# Reshaping a minibinder against bacterial single-stranded DNA-binding protein

The surface covered by this binder was a stretch of β-sheet on bacterial single-stranded DNA-binding protein, with an exposed strand edge and a patch of hydrophobic side chains bordered by charged ones. The 74-residue minibinder paired its second strand with that edge and laid its second helix across the sheet. All structures and binding effects described here were computed, not measured.

Target sequence: MVAFNRVILAGNLVRDPEIRYLPSGLSVTSFAIAVNSRYRQNNELKEEVSYFDIVAFGKLGETCAEYLSKGRPVLVEGRLRQRRWESEGTKRSKIEVVAGGIQFLGGGPKSGGSEGEPGGTPTDTQEDDIPF

Starting binder sequence: GEEEEEIVAEFEEMLRNAEDDPEALHRLLLKIIVRYLKTGSPGVLAIIRQIAEVYRKQGYSVIFDENSFAFIIQ

Predicted complex (target, then binder):
Amino acid sequence: MVAFNRVILAGNLVRDPEIRYLPSGLSVTSFAIAVNSRYRQNNELKEEVSYFDIVAFGKLGETCAEYLSKGRPVLVEGRLRQRRWESEGTKRSKIEVVAGGIQFLGGGPKSGGSEGEPGGTPTDTQEDDIPF
Amino acid sequence: GEEEEEIVAEFEEMLRNAEDDPEALHRLLLKIIVRYLKTGSPGVLAIIRQIAEVYRKQGYSVIFDENSFAFIIQ
Repeated sequence: MVAFNRVILAGNLVRDPEIRYLPSGLSVTSFAIAVNSRYRQNNELKEEVSYFDIVAFGKLGETCAEYLSKGRPVLVEGRLRQRRWESEGTKRSKIEVVAGGIQFLGGGPKSGGSEGEPGGTPTDTQEDDIPF
Repeated sequence: GEEEEEIVAEFEEMLRNAEDDPEALHRLLLKIIVRYLKTGSPGVLAIIRQIAEVYRKQGYSVIFDENSFAFIIQ
């Protein structure tokens, strides 16, 4: 069987990354990005926002936790994963993007160069609004 | 300009070399997407559309939202 599942998203972090460590010592970093779509419909400018949960393991995740913060623009490449668990007897699930690569699209906190164009209208949303 | 034309030609050559290898094509797509996000180049966007069609010919379902950036291959 050949499985090829790839997701490539460009967006802005909606919150600072959260890093945790498994008993094995493997780090797990979580954050979400807002992907804004601006288009015209019936000669009106429309804007829609989609939110994607991102998880990154190991060094990639540690780099994200070190260099990324709310509002930062990134390109995320990875694959979709359904995470399932049980909470108080109720089965829960959500879809996450397991990052295989992340590219920082703007100036970072450790960048010494000037970046004159921060994201114009970043989307600020609460992290818990997962549609599934 | 002339620099964009050279970049587009380079990407087109790389596409020809990668189109039979989905993993190579994926790596190329990432490079081209980054260029498009920085430049807005119509020539670079046209190559992204070509890549989507190459994947579709291989039987993948491809969603490409040009109004934001989301490219999904299944």

At the start, binder Phe69, Phe71 and Ile73 formed backbone hydrogen bonds with target Ala10, Ile8 and Arg6, respectively. Binder Leu29, Leu30 and Ile33 covered target Ile8, while binder Pro22, Glu23, His26, Tyr55, Tyr60 and Ile73 surrounded target Phe4. Every substitution was made in the binder, and each mutant was compared with the template, meaning the best design up to that point.

## 1. Y60L+F69K

With Y60L+F69K in place, the template was predicted to remain the better binder. Loop residue Tyr60 had rested against target Phe4, and Phe69 had paired with target Ala10. The mutant could not be placed reliably on the target. Lysine can make the same backbone bond, so lost aromatic packing at either position was a plausible cause.

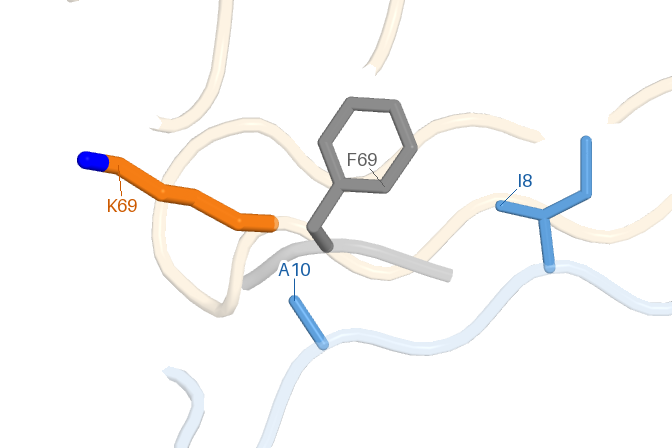
F69K overlaid on the template's pose, with the old side chain in gray, the new one in orange, and target Ile8 and Ala10 in blue. These views use one predicted model apiece and draw its polar contacts as dashes; the text follows the consensus of the predictions, so the two can differ.

## 2. L29Y+L30Y+I73M

The L29Y+L30Y+I73M form was predicted to grip the target less tightly. Both helix leucines had touched target Ile8, and Ile73 had met target Phe4 from the strand. No dependable binding arrangement emerged. Bulky tyrosines may have crowded the helix against the sheet, although the methionine could also have contributed.

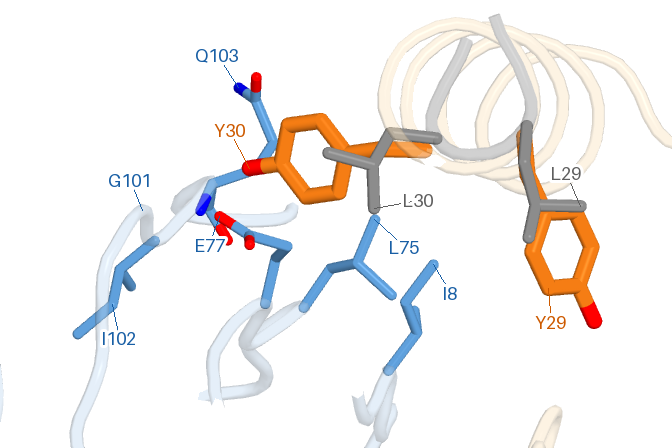
L29Y and L30Y near target Ile8, Leu75, Glu77 and Gln103.

## 3. E23R+L29R+F69L

Bearing E23R+L29R+F69L, the binder was expected to bind less strongly. Glu23 had formed a salt bridge with target Arg6, Leu29 had covered target Ile8, and Phe69 had bonded to target Ala10. The mutant's placement was uncertain, but charge repulsion and a charge on the hydrophobic patch were both possible penalties.

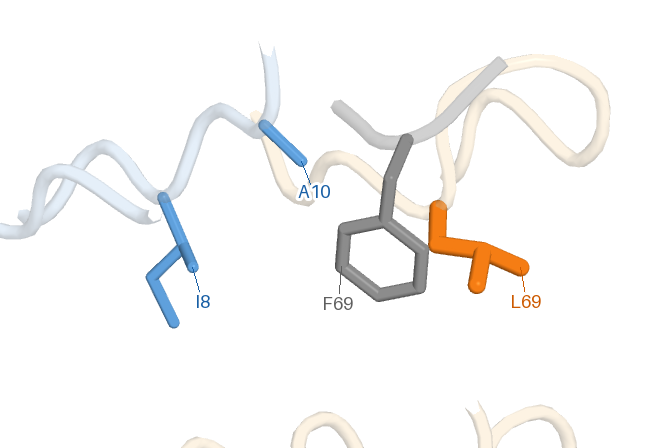
F69L overlaid on the template's pose, beside target Ile8 and Ala10.

## 4. H26V+Y60F

With the template as the baseline, H26V+Y60F raised predicted affinity. On the second helix, His26 had contacted target Phe4, Arg6 and Ile8 and hydrogen-bonded to target Glu77. Val26 gave up that bond and touched only Phe4 and Glu77, while Phe60 kept the loop's contact with Phe4. Less polar surroundings may have suited the target's aromatic ring, though neither substitution was tested alone. This mutant became the template.

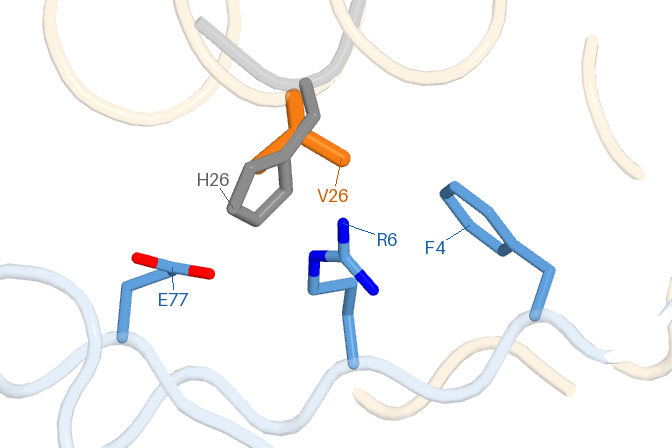
H26V with target Phe4, Arg6 and Glu77, the previous binder overlaid on the new pose.

## 5. L30H

Introducing L30H left the template as the better predicted binder. Leu30 had reached target Ile8, Leu75 and Glu77, whereas histidine kept only Leu75. Binder Phe71 also lost its packing against Ile8, although Val26 gained contact with target Arg6. A flat, polar ring probably fitted this largely aliphatic spot poorly.

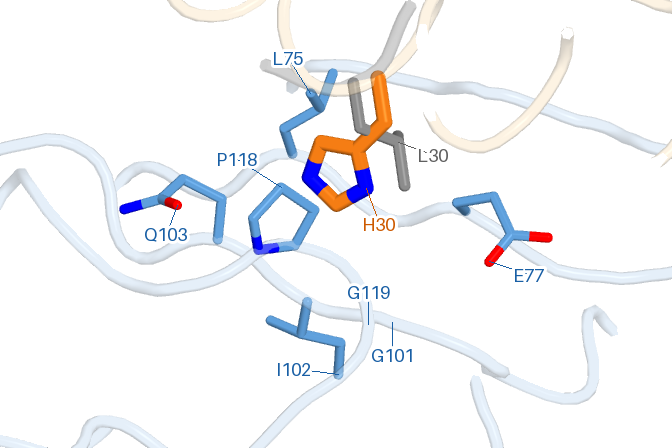
L30H among target residues including Leu75, Glu77 and Gln103.

## 6. L37H

The L37H form was modelled to hold the target about as tightly as the template. Late in the second helix, Leu37 had only grazed target Ala10, Leu75 and Leu105. Histidine settled against Leu105, while binder Val26 lost target Phe4 and binder Ile33 lost target Ile8. Gains and losses may have cancelled, and the substitution was not kept.

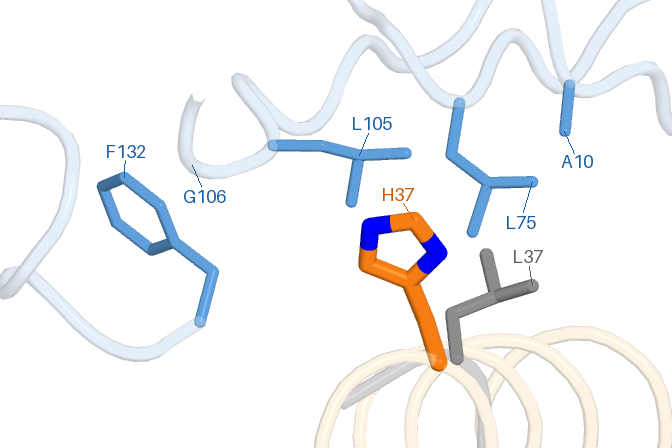
L37H near target Ala10, Leu75 and Leu105.

## 7. I72L

Carrying I72L, the binder was predicted to bind more strongly. In the pairing strand, Ile72 had leaned on target Val7, while leucine made only glancing contact with target Arg6 and Leu80. These contacts did not explain the gain. Leu72 joined Val26 and Phe60 in the template.

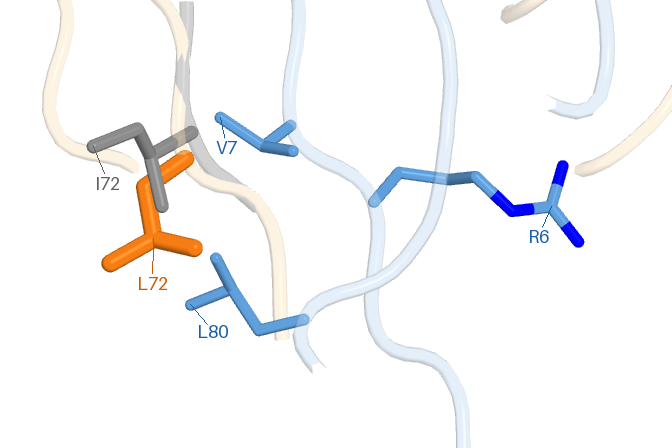
I72L with target Arg6, Val7 and Leu80.

## 8. A70P

Relative to the template, A70P lowered computed affinity sharply. Both alanine and proline lay at the fringe of target Ile8 and Leu9, but nearby binder Asn67 lost its contact with target Tyr39. Proline lacks an amide hydrogen and restricts backbone angles, so it probably strained the pairing strand and the preceding loop.

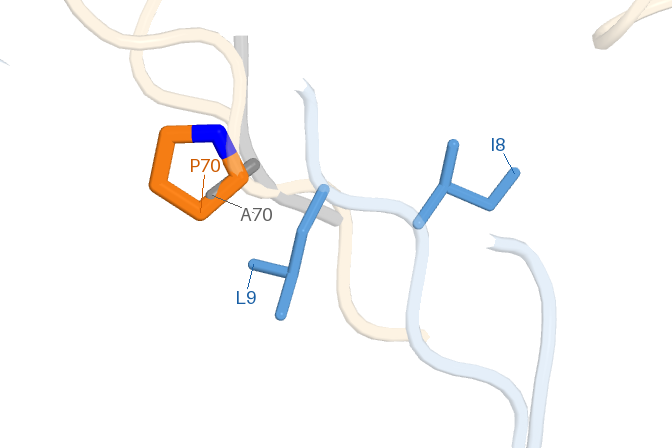
A70P beside target Ile8 and Leu9.

## 9. V26W+I73E

When V26W+I73E went in, the template was predicted to be the better binder by far. Val26 had fitted against target Phe4 and Glu77, and Ile73 had touched Phe4 while bonding to the backbone of target Arg6. The mutant had no trustworthy position on the target. An oversized tryptophan, a carboxylate beside Phe4, or both could have disrupted this cluster.

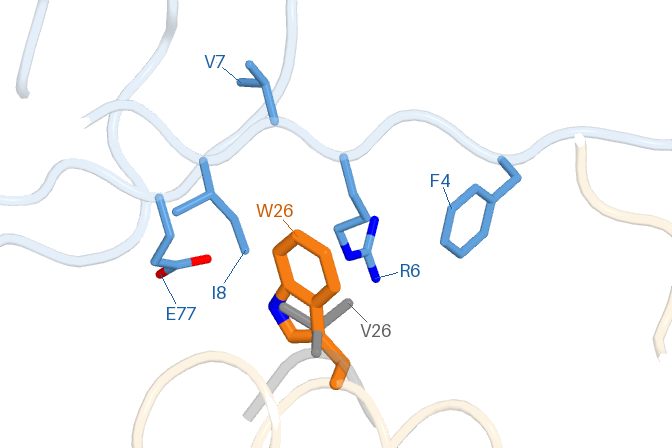
V26W near target Phe4, Arg6, Ile8 and Glu77.

## 10. E23K+F60D+I73V

The E23K+F60D+I73V form was expected to grip the target much less tightly. All the replaced residues had bordered target Phe4, and the new contacts could not be assigned with confidence. Lysine presumably turned the attraction to target Arg6 into repulsion, while aspartate put a charge where an aromatic ring had been. Their effects could not be separated from that of the smaller valine.

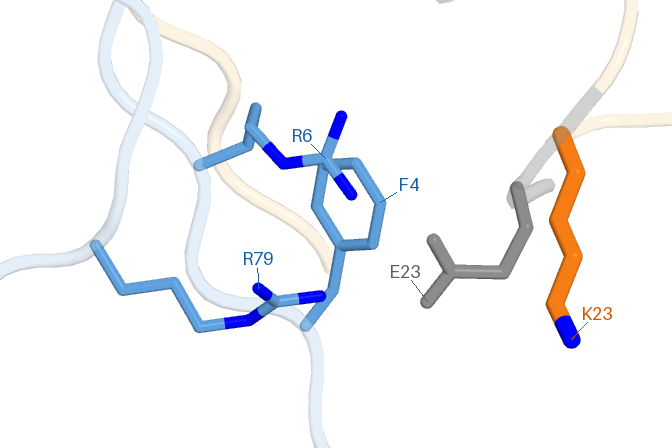
E23K with target Phe4, Arg6 and Arg79.

## 11. K38E

Bearing K38E, the binder bound with essentially unchanged predicted strength. Near the end of the second helix, Lys38 had touched Ile130 in the target's tail, whereas glutamate found no lasting partner. That peripheral contact appeared dispensable, and the template stayed as it was.

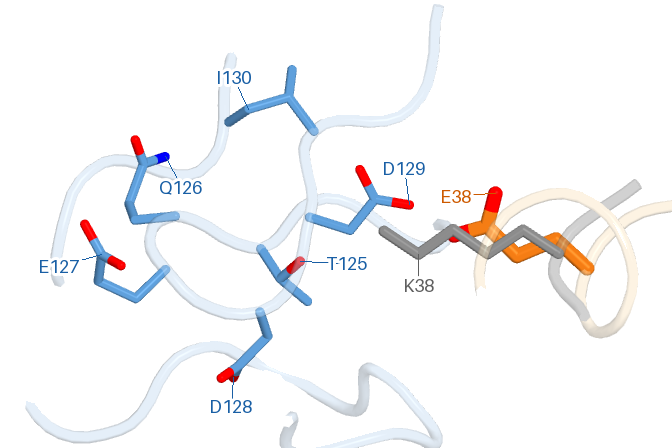
K38E beside the target segment from Thr125 to Ile130.

## 12. F60Y+I73T

Against the template, F60Y+I73T greatly lowered predicted affinity. Both positions still touched target Phe4, Tyr60 added target Met1, and Thr73 kept the backbone bond to target Arg6. Elsewhere, binder Val26 gained Arg6, but binder Asn67 and Phe71 lost their packing on target Tyr39 and Ile8, respectively. Each substitution brought a hydroxyl near Phe4, suggesting that polarity was costly there even when the contacts survived.

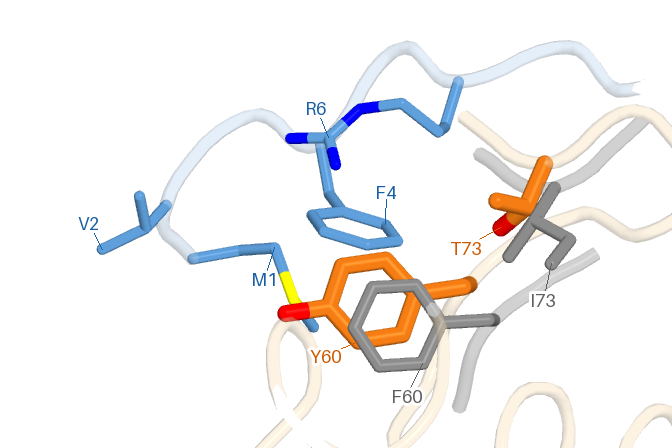
F60Y and I73T with target Met1, Val2, Phe4 and Arg6.

## 13. E3R+L30V+N67G

Once E3R+L30V+N67G was introduced, the template was predicted to be far outperformed. Val30 kept leucine's contacts with target Ile8, Leu75 and Glu77 and added target Gln103. In the loop, Gly67 exchanged asparagine's packing on target Arg38 and Tyr39 for a backbone hydrogen bond with Arg38. Binder Asp65 gained a hydrogen bond to target Ser37, and binder Val26 and Val34 reached target Arg6 and Leu105, respectively. Position 3, on the first helix, had no stable contact before or after.

The compact valine may have let the helix sit closer, and glycine's flexibility may have let the loop meet the target backbone. No substitution could be credited alone, and all were carried into the new template.

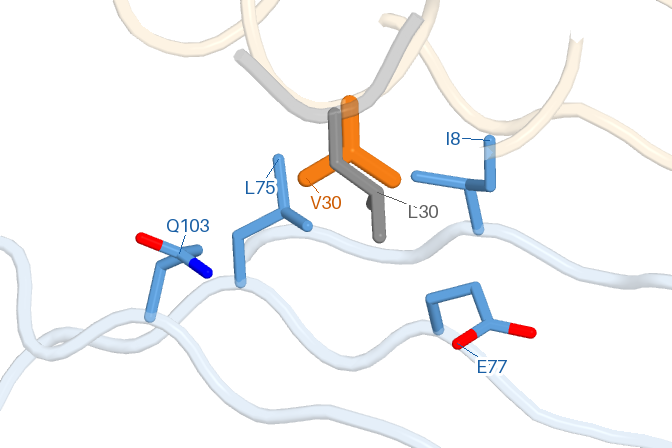
L30V with target Ile8, Leu75, Glu77 and Gln103.

## 14. I7T+E23D

The I7T+E23D form was computed to grip the target about as tightly as the template. Binder position 7 had no persistent target contact in either form. Asp23 lost glutamate's packing against target Phe4 but preserved the salt bridge with target Arg6, suggesting that charge mattered more than length. Neither substitution was retained.

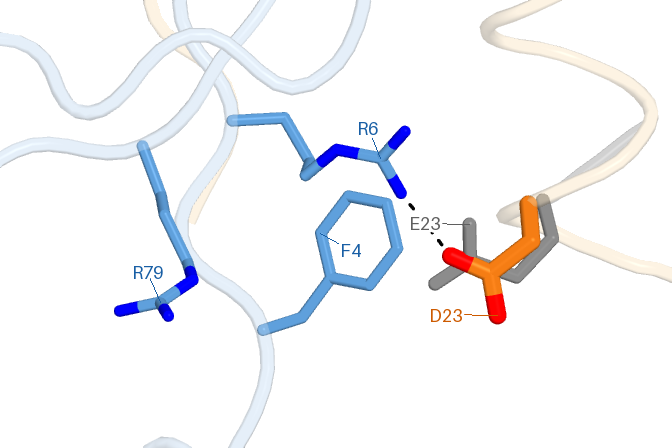
E23D with target Phe4, Arg6 and Arg79.

## 15. T39M

With T39M, the binder's predicted strength was about the same. Neither threonine nor methionine engaged the target consistently from this end of the second helix, which probably explained the indifference. The template kept Thr39.

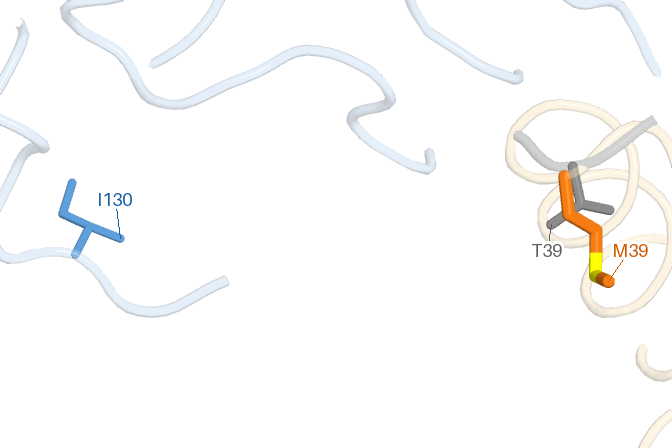
T39M shown with target Ile130.

## 16. I33T

I33T kept modelled affinity near the template's baseline. Ile33 had spanned target Ile8 and Leu75, while threonine touched only Leu75. Binder Leu29, Val30 and Phe71 may have covered Ile8 well enough without it. The substitution was not adopted.

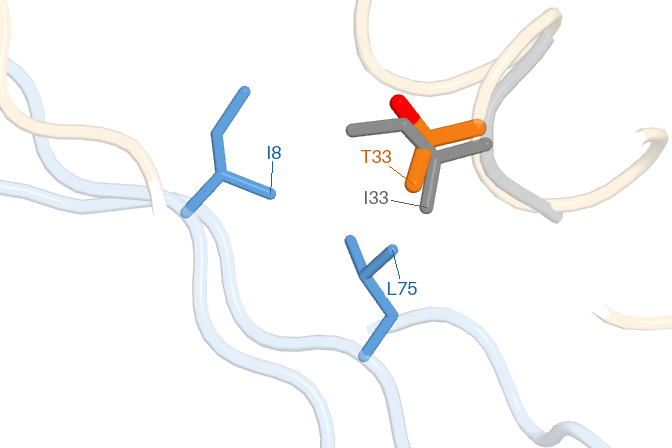
I33T with target Ile8 and Leu75.

## 17. V8A+E23D+F71V

After V8A+E23D+F71V, the template remained the better predicted binder. Binder position 8 made no sustained target contact either way, and Asp23 kept the salt bridge to target Arg6 while losing target Phe4. Val71 retained both the backbone bond and the packing with target Ile8. Since E23D had been tolerated in mutant 14, reduced bulk at position 71 or within the binder at position 8 seemed likelier causes, though the contacts did not settle it.

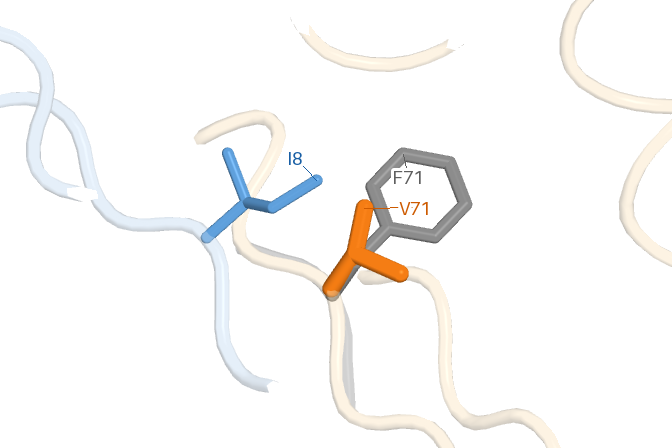
F71V against target Ile8.

## The final design and what the predictions favored

The best design was mutant 13, which differed from the start by E3R+H26V+L30V+Y60F+N67G+I72L. It had a confidently modelled interface and was predicted to bind far better than the starting binder.

Final binder sequence: GEREEEIVAEFEEMLRNAEDDPEALVRLLVKIIVRYLKTGSPGVLAIIRQIAEVYRKQGFSVIFDEGSFAFLIQ

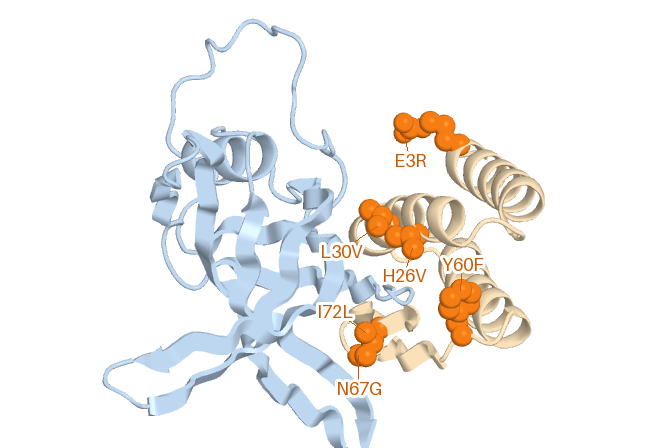
The final complex, with the target in pale blue, the binder in pale orange, and side chains that differ from the start as orange spheres.

The predictions favored a nonpolar enclosure for target Phe4, built from binder Val26, Phe60 and Ile73 alongside Pro22 and Tyr55, with an acidic residue at position 23 facing target Arg6. Along the second helix, they favored compact valines at positions 26 and 30, with Leu29 helping to cover target Ile8. The preferred strand carried Leu72 and paired through Phe71 and Ile73 with target Ile8 and Arg6, while binder Asp65 and Gly67 extended the hydrogen bonding to target Ser37 and Arg38. Binder positions 7, 33, 37, 38 and 39 tolerated the substitutions tried.

The clearest things to avoid were proline at position 70 and histidine at position 30. On the less direct evidence of combined substitutions, the predictions also disfavored a positive charge at position 23, large aromatics at positions 26, 29 and 30, and polar or charged side chains at positions 60 and 73 beside target Phe4.